# Reading side-chain swaps in a nanobody against a phosphoribulokinase/uridine kinase domain

The target is an alphaproteobacterial protein containing a phosphoribulokinase/uridine kinase domain: MRVSQETKGFIATDALIDRLRARQDIRLIGIDGLPVSGKSTLADRLIKSFDADVIYLDDFVLPQNAWPEPIKPRFPFPYMRHAAFFEAVETLAQSGACRYQLYDWEAGALGPWKEIRLGEKLIVVEGVSALAERLAPLYDLKVWIESDAATTLQASLDRGVGAWERQWRDLFMPSVERYMETRPLERADIVVPGRGA

The starting binder is a nanobody: QVQLQESGGGLVQAGGSLRLSCTASGRTSIIEAVGWFRQAPGKEREFVATVDWSSGSTDYADSVKGRFTISRDNAKNTVYLQMNSLKPEDTAVYYCAAERPSIFYVKGDYAYWGQGTQVTVSS

A model of the two together, with the target as the first chain:
């Protein structure tokens, strides 16, 4: 067994929820972690417990017909509208409200607009890159979901990952590896156990 | 966001039937599949049945095959679980859950959950 700096901040989901009930000053939370780590599970718990509203990175997909050609792994992710994601979070934190366009998964195109406002609901920003260097200082609380990425990601590929399996291996995962070089876990305030942890 | 609300739970005698409903609201266009799960006191939550939103393809846990039928009404954003030949062992809180699309979509990974509805089967 190894003890790391990250394990000092481990907190179970129920304990986090109890802590948040005592901390009415927390209004904006970032939740980050590796793919398939359980980020959306924690976000769902916060919605149920606090009537939270959520900004999901998955709502910022760049429609595939607009992907660069050739498309290569990098961070910020070339398959995402990352500038719009960053701007939405920054504007929300600085001005108290933001608007952004959702991705319509059925059409494979941009969809309707969504508005988010601080002040009435807990707001959660959830996704791989939620704790990007430019965003991390904006949150009242920064959460990393710990997971056993190698085992979990391979098991996911074995079960089926839909139409983007090639991109999963050749583009998405290598891009996430570039993001991980920025050490987002070190920016977290707490670690919550996720899949395989 | 998608919100899920279960209804139709209650008390029923062994051998009886119940029909559970799961109504989705909010951004329902992103639902990939809806499933039913259940959790008895002191036990882990277990899979019951699932239906793919677009294709209508279904799957069932072995313990309920032949007794339970999952169906959907996409016009009403509702999924049903018809439970026949109920046994005391079917007593549990029943949850509906929904998959969503994601860059990292994985089949069988449910992102949205309802609050649950109690089903009690008396002997």
């Amino acid at each position: 067994m190894r003890v790391s700096q990250e394990t000092k901040g481990f907190i179970a989901t129920d304990a986090l929820i109890d802590r948040l009930r005592a901390r009415q000053d927390i209004r904006l939370i970032g939740i980050d972690g590796l793919p398939v780590s359980g980020k959306s599970t924690l976000a769902d718990r916060l919605i149920k417990s606090f009537d939270a509203d959520v900004i999901y990175l998955d709502d910022f997909v760049l429609p595939q017909n607009a992907w660069p050609e050739p498309i290569k792994p990098r961070f910020p992710f070339p398959y995402m509208r990352h500038a719009a994601f960053f701007e939405a979070v920054e504007t929300l934190a600085q001005s108290g409200a933001c608007r952004y366009q959702l991705y319509d998964w059925e059409a494979g195109a941009l969809g309707p607009w969504k508005e988010i406002r601080l002040g009435e609901k807990l707001i959660v920003v959830e996704g791989v890159s939620a704790l990007a260097e430019r965003l991390a200082p904006l949150y009242d609380l920064k959460v990393w979901i710990e997971s056993d990425a190698a085992t979990t990601l391979q098991a996911s590929l074995d079960r089926g990952v839909g139409a983007w399996e090639r991109q999963w291996r050749d583009l998405f995962m290598p891009s996430v590896e570039r993001y991980m070089e920025t050490r987002p876990l070190e920016r977290a305030d707490i670690v919550v156990p996720g899949r395989g942890a | 966001q998608v919100q899920l609300q279960e209804s139709g739970g209650g008390l029923v005698q062994a051998g009886g039937s119940l029909r559970l409903s799961c109504t989705a609201s909010g951004r329902t266009s992103i639902i990939e599949a809806v499933g039913w799960f259940r959790q008895a006191p002191g036990k882990e939550r277990e899979f019951v049945a699932t239906v793919d939103w677009s294709s209508g393809s279904t799957d069932y846990a072995d313990s309920v095959k032949g007794r339970f039928t999952i169906s959907r009404d996409n016009a009403k954003n509702t999924v049903y679980l018809q439970m026949n030949s109920l046994k005391p062992e079917d007593t549990a809180v029943y949850y509906c859950a929904a998959e969503r699309p994601s860059i990292f979509y994985v089949k069988g990974d449910y992102a949205y959950w309802g609050q649950g509805t109690q089903v009690t089967v008396s002997s």

Residues are numbered sequentially along each chain, without an antibody numbering scheme. The target site includes a hydrophobic pocket (Y79, M80, W168, F172), an acidic pair (D58, D59), a loop around G160, a stretch from L102 to E106 and a helix running from S40 to K48. The binder reaches it mainly through CDR3, with help from CDR1 and the framework.

Every structure here, and every gain, loss or tie, is a computational estimate rather than a measurement. Each mutant carries swaps in the binder and is compared with the incumbent, the best design so far.

## 1. I103E+D109Y

With I103E+D109Y, the binder is predicted to bind far less avidly, and no reliable pose emerges. Binder I103 nestles against target V61, Y79, M80, W164 and F172, while D109 forms a salt bridge with target R195. Burying a charge and removing an ion pair could each be costly.

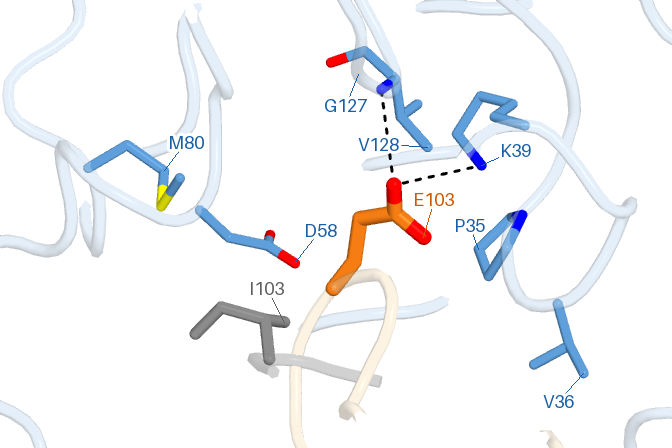
I103E near target V36, D58 and M80, with the old side chain gray, the new one orange and target residues blue. Each close-up shows one of several predicted models, with close polar atoms joined by dashes; the text counts only contacts that most of the models share.

## 2. Y112T

The Y112T mutant, modelled with the target, is seemingly a stronger binder and becomes the incumbent. At the end of CDR3, tyrosine only grazes target D44 and Y56, whereas threonine rests against D44. Binder Q1 and A111 also gain contacts with target I47 and S40, suggesting a closer fit against that helix.

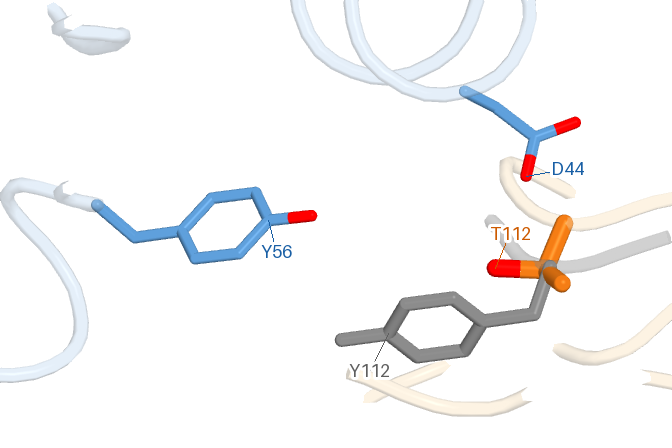
Y112T beside target D44 and Y56.

## 3. S102E+F104L

S102E+F104L is expected to render the binder far less potent, and its placement becomes uncertain. Binder S102 hydrogen-bonds to target D58, which would likely repel glutamate. Leucine also offers less surface than F104, which lies against target P35, W168, F172, M173 and V176. Either swap could be responsible.

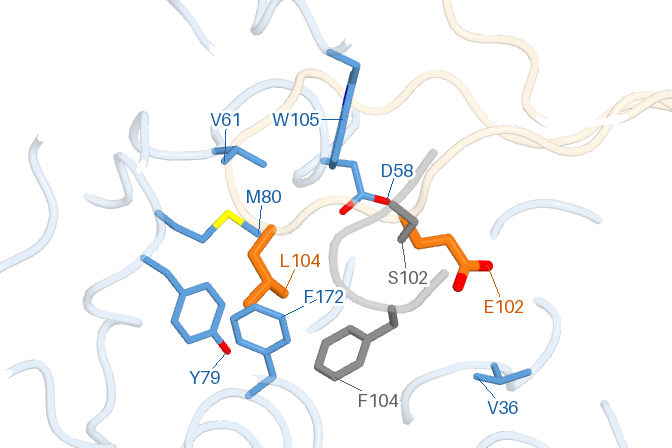
S102E+F104L laid onto the earlier pose, near target D58, M80 and F172.

## 4. S102F+Y105L

With S102F+Y105L, predicted affinity falls steeply, leaving no trustworthy pose. Phenylalanine cannot replace the serine's hydrogen bond to target D58, and leucine removes a ring that skims target G160, V161, G162 and W168. Their effects cannot be separated here.

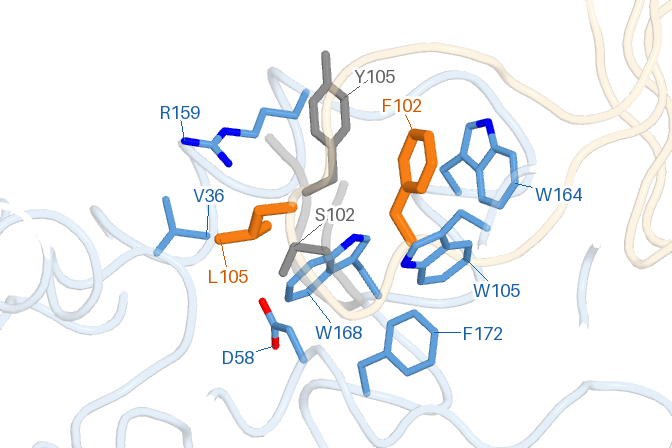
S102F+Y105L near target D58, W164 and W168.

## 5. P101F+T112R

With P101F+T112R, the modelled binder grips far less well and has no dependable pose. Binder P101 leans on target W105, and T112 on target D44. Arginine might seem a natural partner for aspartate, but both replacements add bulk, and either may crowd the interface.

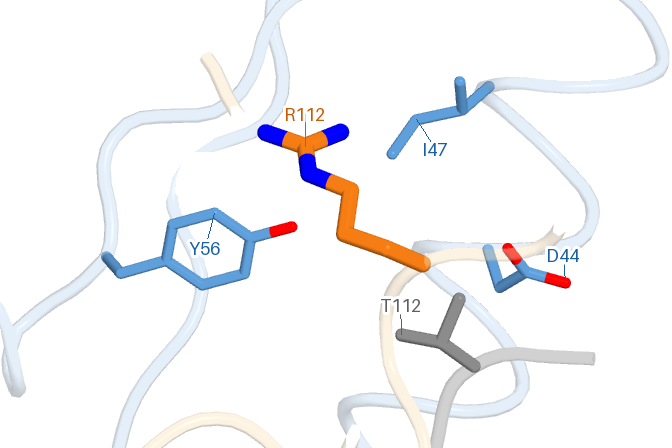
T112R near target D44, I47 and Y56.

## 6. V106M

The V106M mutant is computed to be a far weaker binder, with no convincing pose. In CDR3, valine fits against target V36, S156 and R159. Methionine is also hydrophobic but longer and unbranched, so this spot probably selects for shape as well as greasiness.

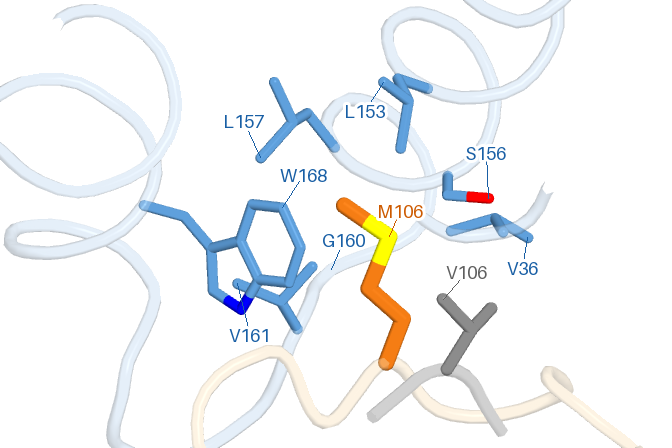
V106M among target V36, S156 and L157.

## 7. P101K

P101K is predicted to make the binder far more potent, and the mutant takes over as incumbent. Lysine lies against target W105, as proline does, while neighbouring binder R100 gains a salt bridge with target D59. Removing proline's constraint may let CDR3 adjust, and added positive charge may suit the acidic surroundings.

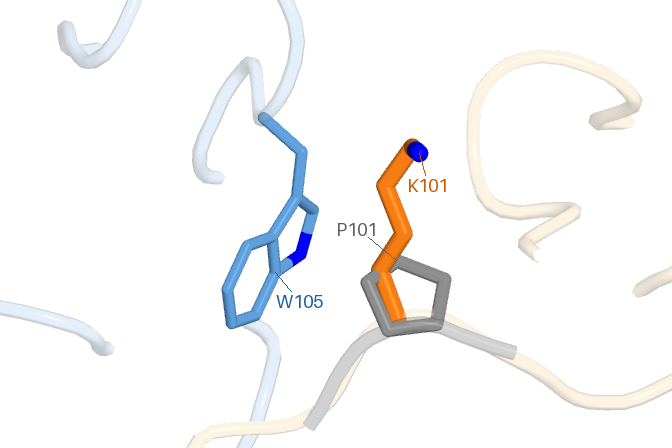
P101K beside target W105.

## 8. S29K

With S29K, predicted affinity stays about level, so the incumbent remains. This CDR1 serine has no consistent partner, and lysine only brushes target E106. Opposite charges that meet so loosely seem to add little.

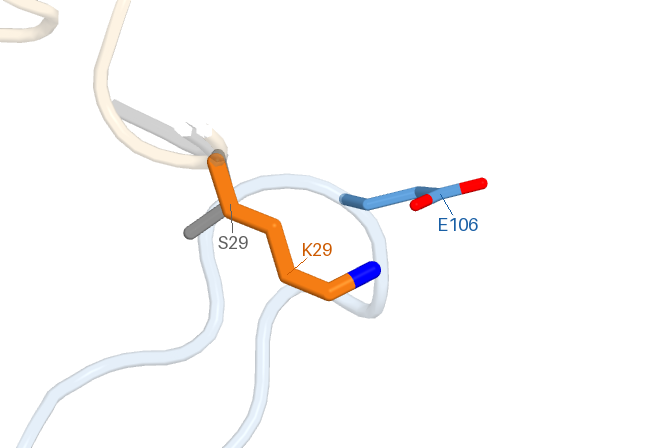
S29K near target E106.

## 9. Y105L

With Y105L alone, the binder is expected to bind less avidly. Tyrosine rests on target V161 and G162, whereas leucine merely grazes target W168. Binder V106 loses contact with target R159, and K107 loses its backbone hydrogen bond to target G160. The ring may brace this part of CDR3.

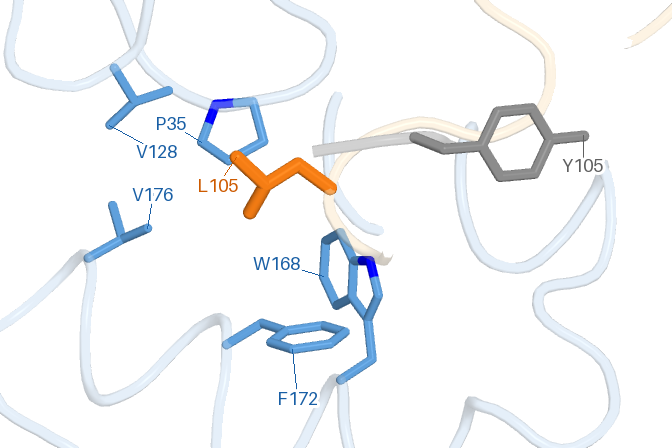
Y105L, with the old binder laid onto the new pose, near target P35, W168 and F172.

## 10. Y105I

The modelled Y105I mutant is seemingly a weaker binder. Isoleucine meets target W164 instead of V161 and G162. Binder K107 gains contact with target R159 but loses its bond to G160, and V106 leaves target S156 and R159. Two aliphatic replacements thus disturb the same neighbours, supporting a bracing role for tyrosine.

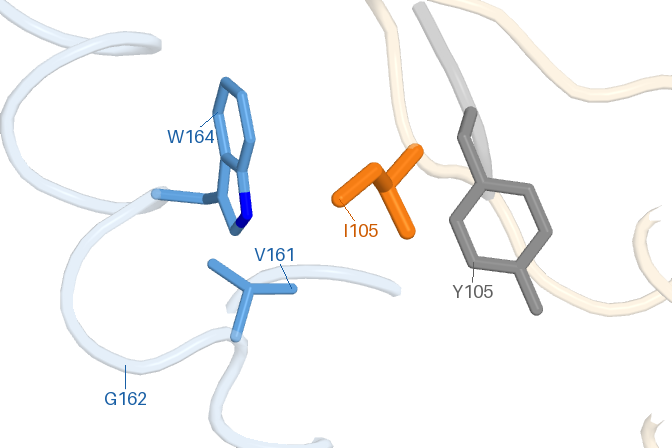
Y105I near target V161, G162 and W164.

## 11. K101Y+I103P

K101Y+I103P is predicted to leave the binder far less potent, without a settled pose. Tyrosine replaces the lysine lying on target W105. Proline shrinks the side chain in the hydrophobic pocket and has no backbone NH, which may break position 103's hydrogen bond to target D58. Neither swap is tested alone.

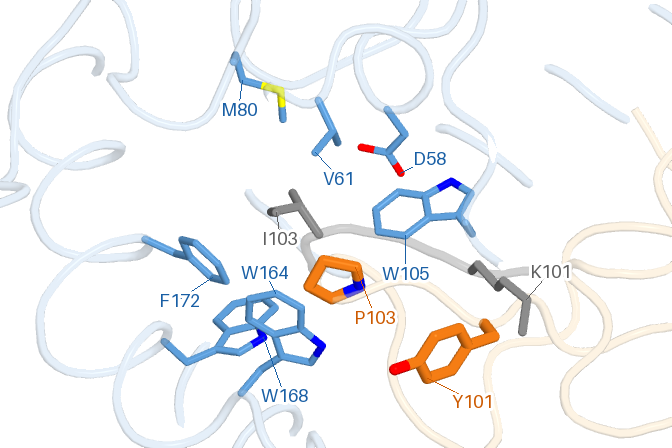
K101Y+I103P near target D58, W105 and F172.

## 12. S29Y+A111D

With S29Y+A111D, computed affinity decreases. Binder Y29 reaches target L102, but R27 loses it. Alanine at 111 sits against target S40, whereas aspartate barely reaches S40 and D44, perhaps repelled by the latter. Despite new contacts elsewhere, binder R100 loses its salt bridge to target D59, and W113 its hydrogen bond to target K48.

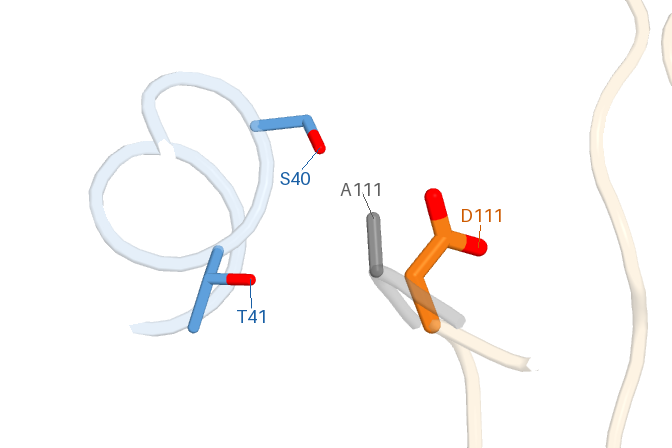
A111D beside target S40 and T41.

## 13. R27Y+I103V

With R27Y+I103V, the binder is predicted to bind more avidly, making this the incumbent. In CDR1, tyrosine gives up arginine's salt bridge to target D59 but spreads across target L102, Y103 and P112, keeping a hydrogen bond to the Y103 backbone. Valine retains target D58, Y79, M80 and F172 while releasing V61 and W164.

Binder S29 gains a hydrogen bond to the backbone of target W105, and Q1 to those of target A52 and V54. Neither swap can take sole credit.

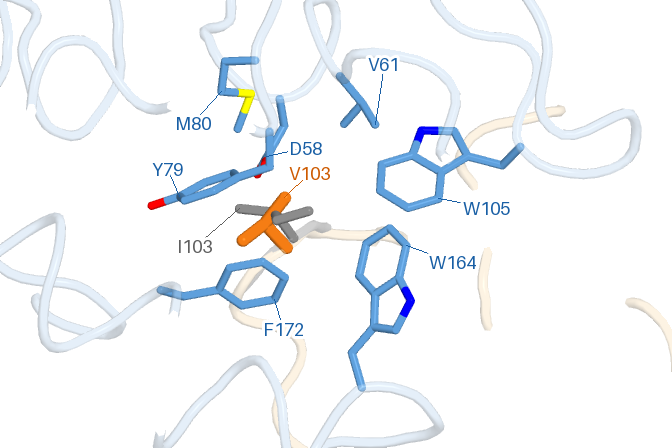
I103V among target D58, Y79, M80 and F172.

## 14. K107Q+T112N

The K107Q+T112N mutant, as modelled, is a far weaker binder. Glutamine keeps a backbone hydrogen bond to target R159 but drops the one to G160. Asparagine's backbone bonds to target D44, replacing threonine's packing. Farther off, binder V103 loses its bond to target D58 and F104 leaves target M173, suggesting that CDR3 shifts.

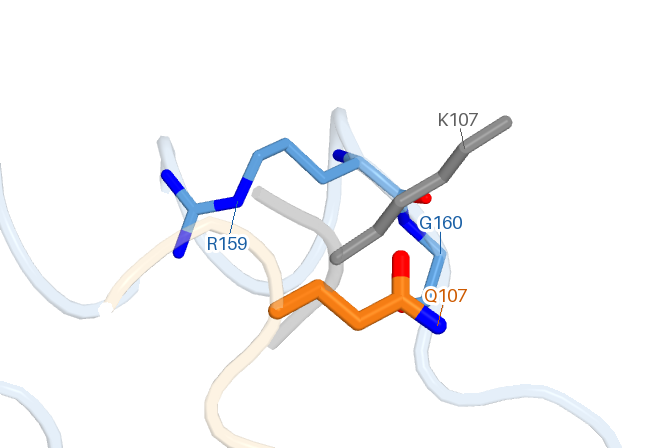
K107Q beside target R159 and G160.

## 15. Y27S

Y27S is expected to make the binder less potent. Serine is apparently too short to reach target L102, Y103 and P112, and keeps no stable contact. Binder S29 also loses its bond to target W105, so the ring may hold CDR1 in place.

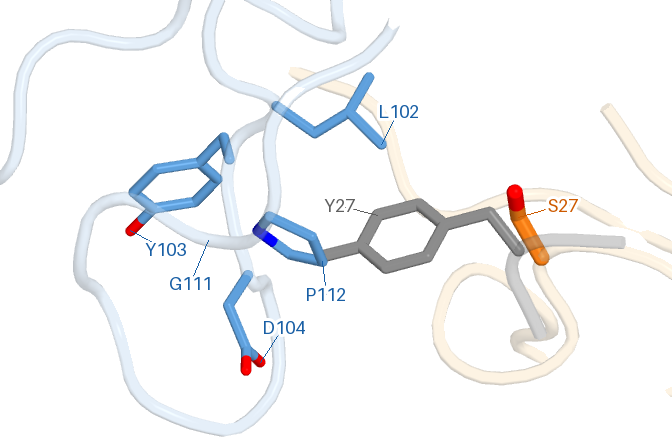
Y27S near target L102, Y103 and P112.

## 16. Y27M

With Y27M, predicted affinity decreases. Methionine reaches target L102 but misses Y103 and P112, and the bond from binder S29 to target W105 is again lost. A flexible hydrophobic chain seems a poor substitute for a flat ring with a hydroxyl.

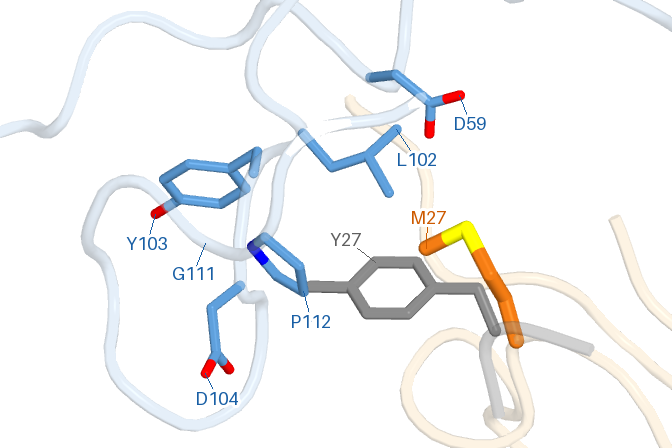
Y27M near target L102, Y103 and P112.

## 17. D109E+A111S

With D109E+A111S, the binder is predicted to bind about as before, and the incumbent stays. The longer glutamate pairs with target R159 as well as R195, and serine keeps alanine's contact with target S40. The contacts do not explain why the extra salt bridge brings no net gain.

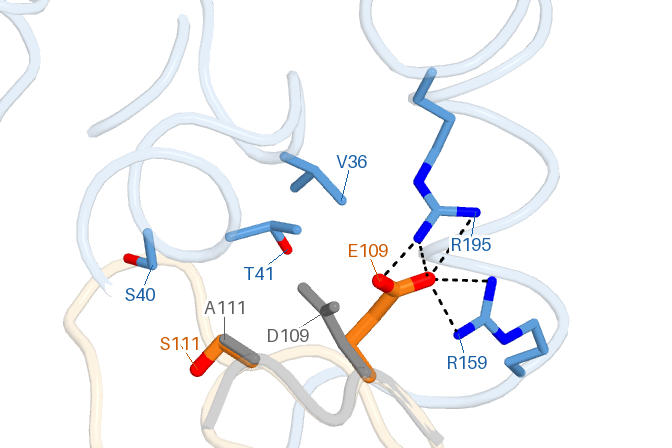
D109E+A111S near target S40, R159 and R195.

## 18. K101R

The modelled K101R mutant is seemingly no different as a binder and is not kept. Arginine lies on target W105 just as lysine does. Binder R100 adds a salt bridge to target D58, and Y27 a hydrogen bond to the backbone of target D104, without evident benefit. Either long, basic side chain appears to serve.

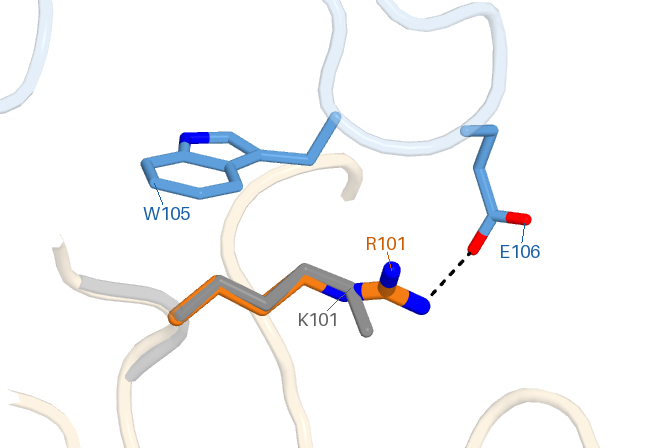
K101R beside target W105 and E106.

## The final design

The best design is mutant 13, carrying R27Y+P101K+I103V+Y112T. It has a confidently modelled interface and is predicted to bind far better than the starting nanobody.

Its sequence is: QVQLQESGGGLVQAGGSLRLSCTASGYTSIIEAVGWFRQAPGKEREFVATVDWSSGSTDYADSVKGRFTISRDNAKNTVYLQMNSLKPEDTAVYYCAAERKSVFYVKGDYATWGQGTQVTVSS

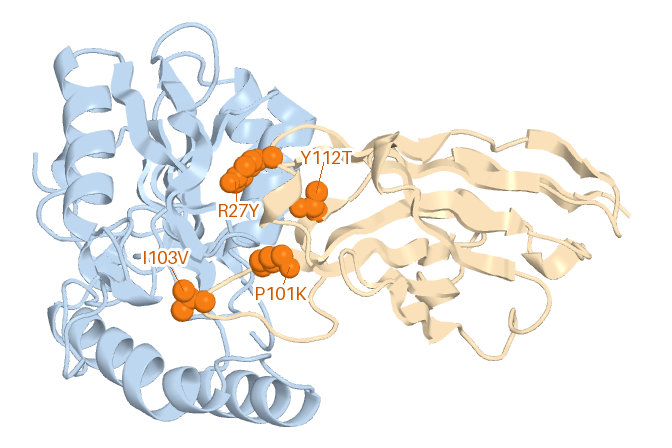
The final complex, with the target pale blue, the binder pale orange and side chains that differ from the start as orange spheres.

## What this target wants

The predictions favor a CDR3 with a well-fitted hydrophobic core: valine or isoleucine at 103 and phenylalanine at 104 in the pocket around target F172, tyrosine at 105 against target V161, and valine at 106 against target V36. Around that core, they favor lysine or arginine at 101 on target W105, binder R100 and S102 facing target D59 and D58, and K107 with its backbone bonded to target G160.

At the edges, the preferred designs have an acid at 109 for target R195, alanine or serine at 111 beside target S40, and threonine at 112 against target D44. In CDR1, tyrosine at 27 covers target L102, Y103 and P112.

The clearest things to avoid, each predicted to weaken binding on its own, are methionine at 106, leucine or isoleucine at 105, and serine or methionine at 27. Acids at 102, 103 or 111, rings at 101 or 102, proline at 103 and arginine at 112 are also suspect, though they appear only alongside other swaps.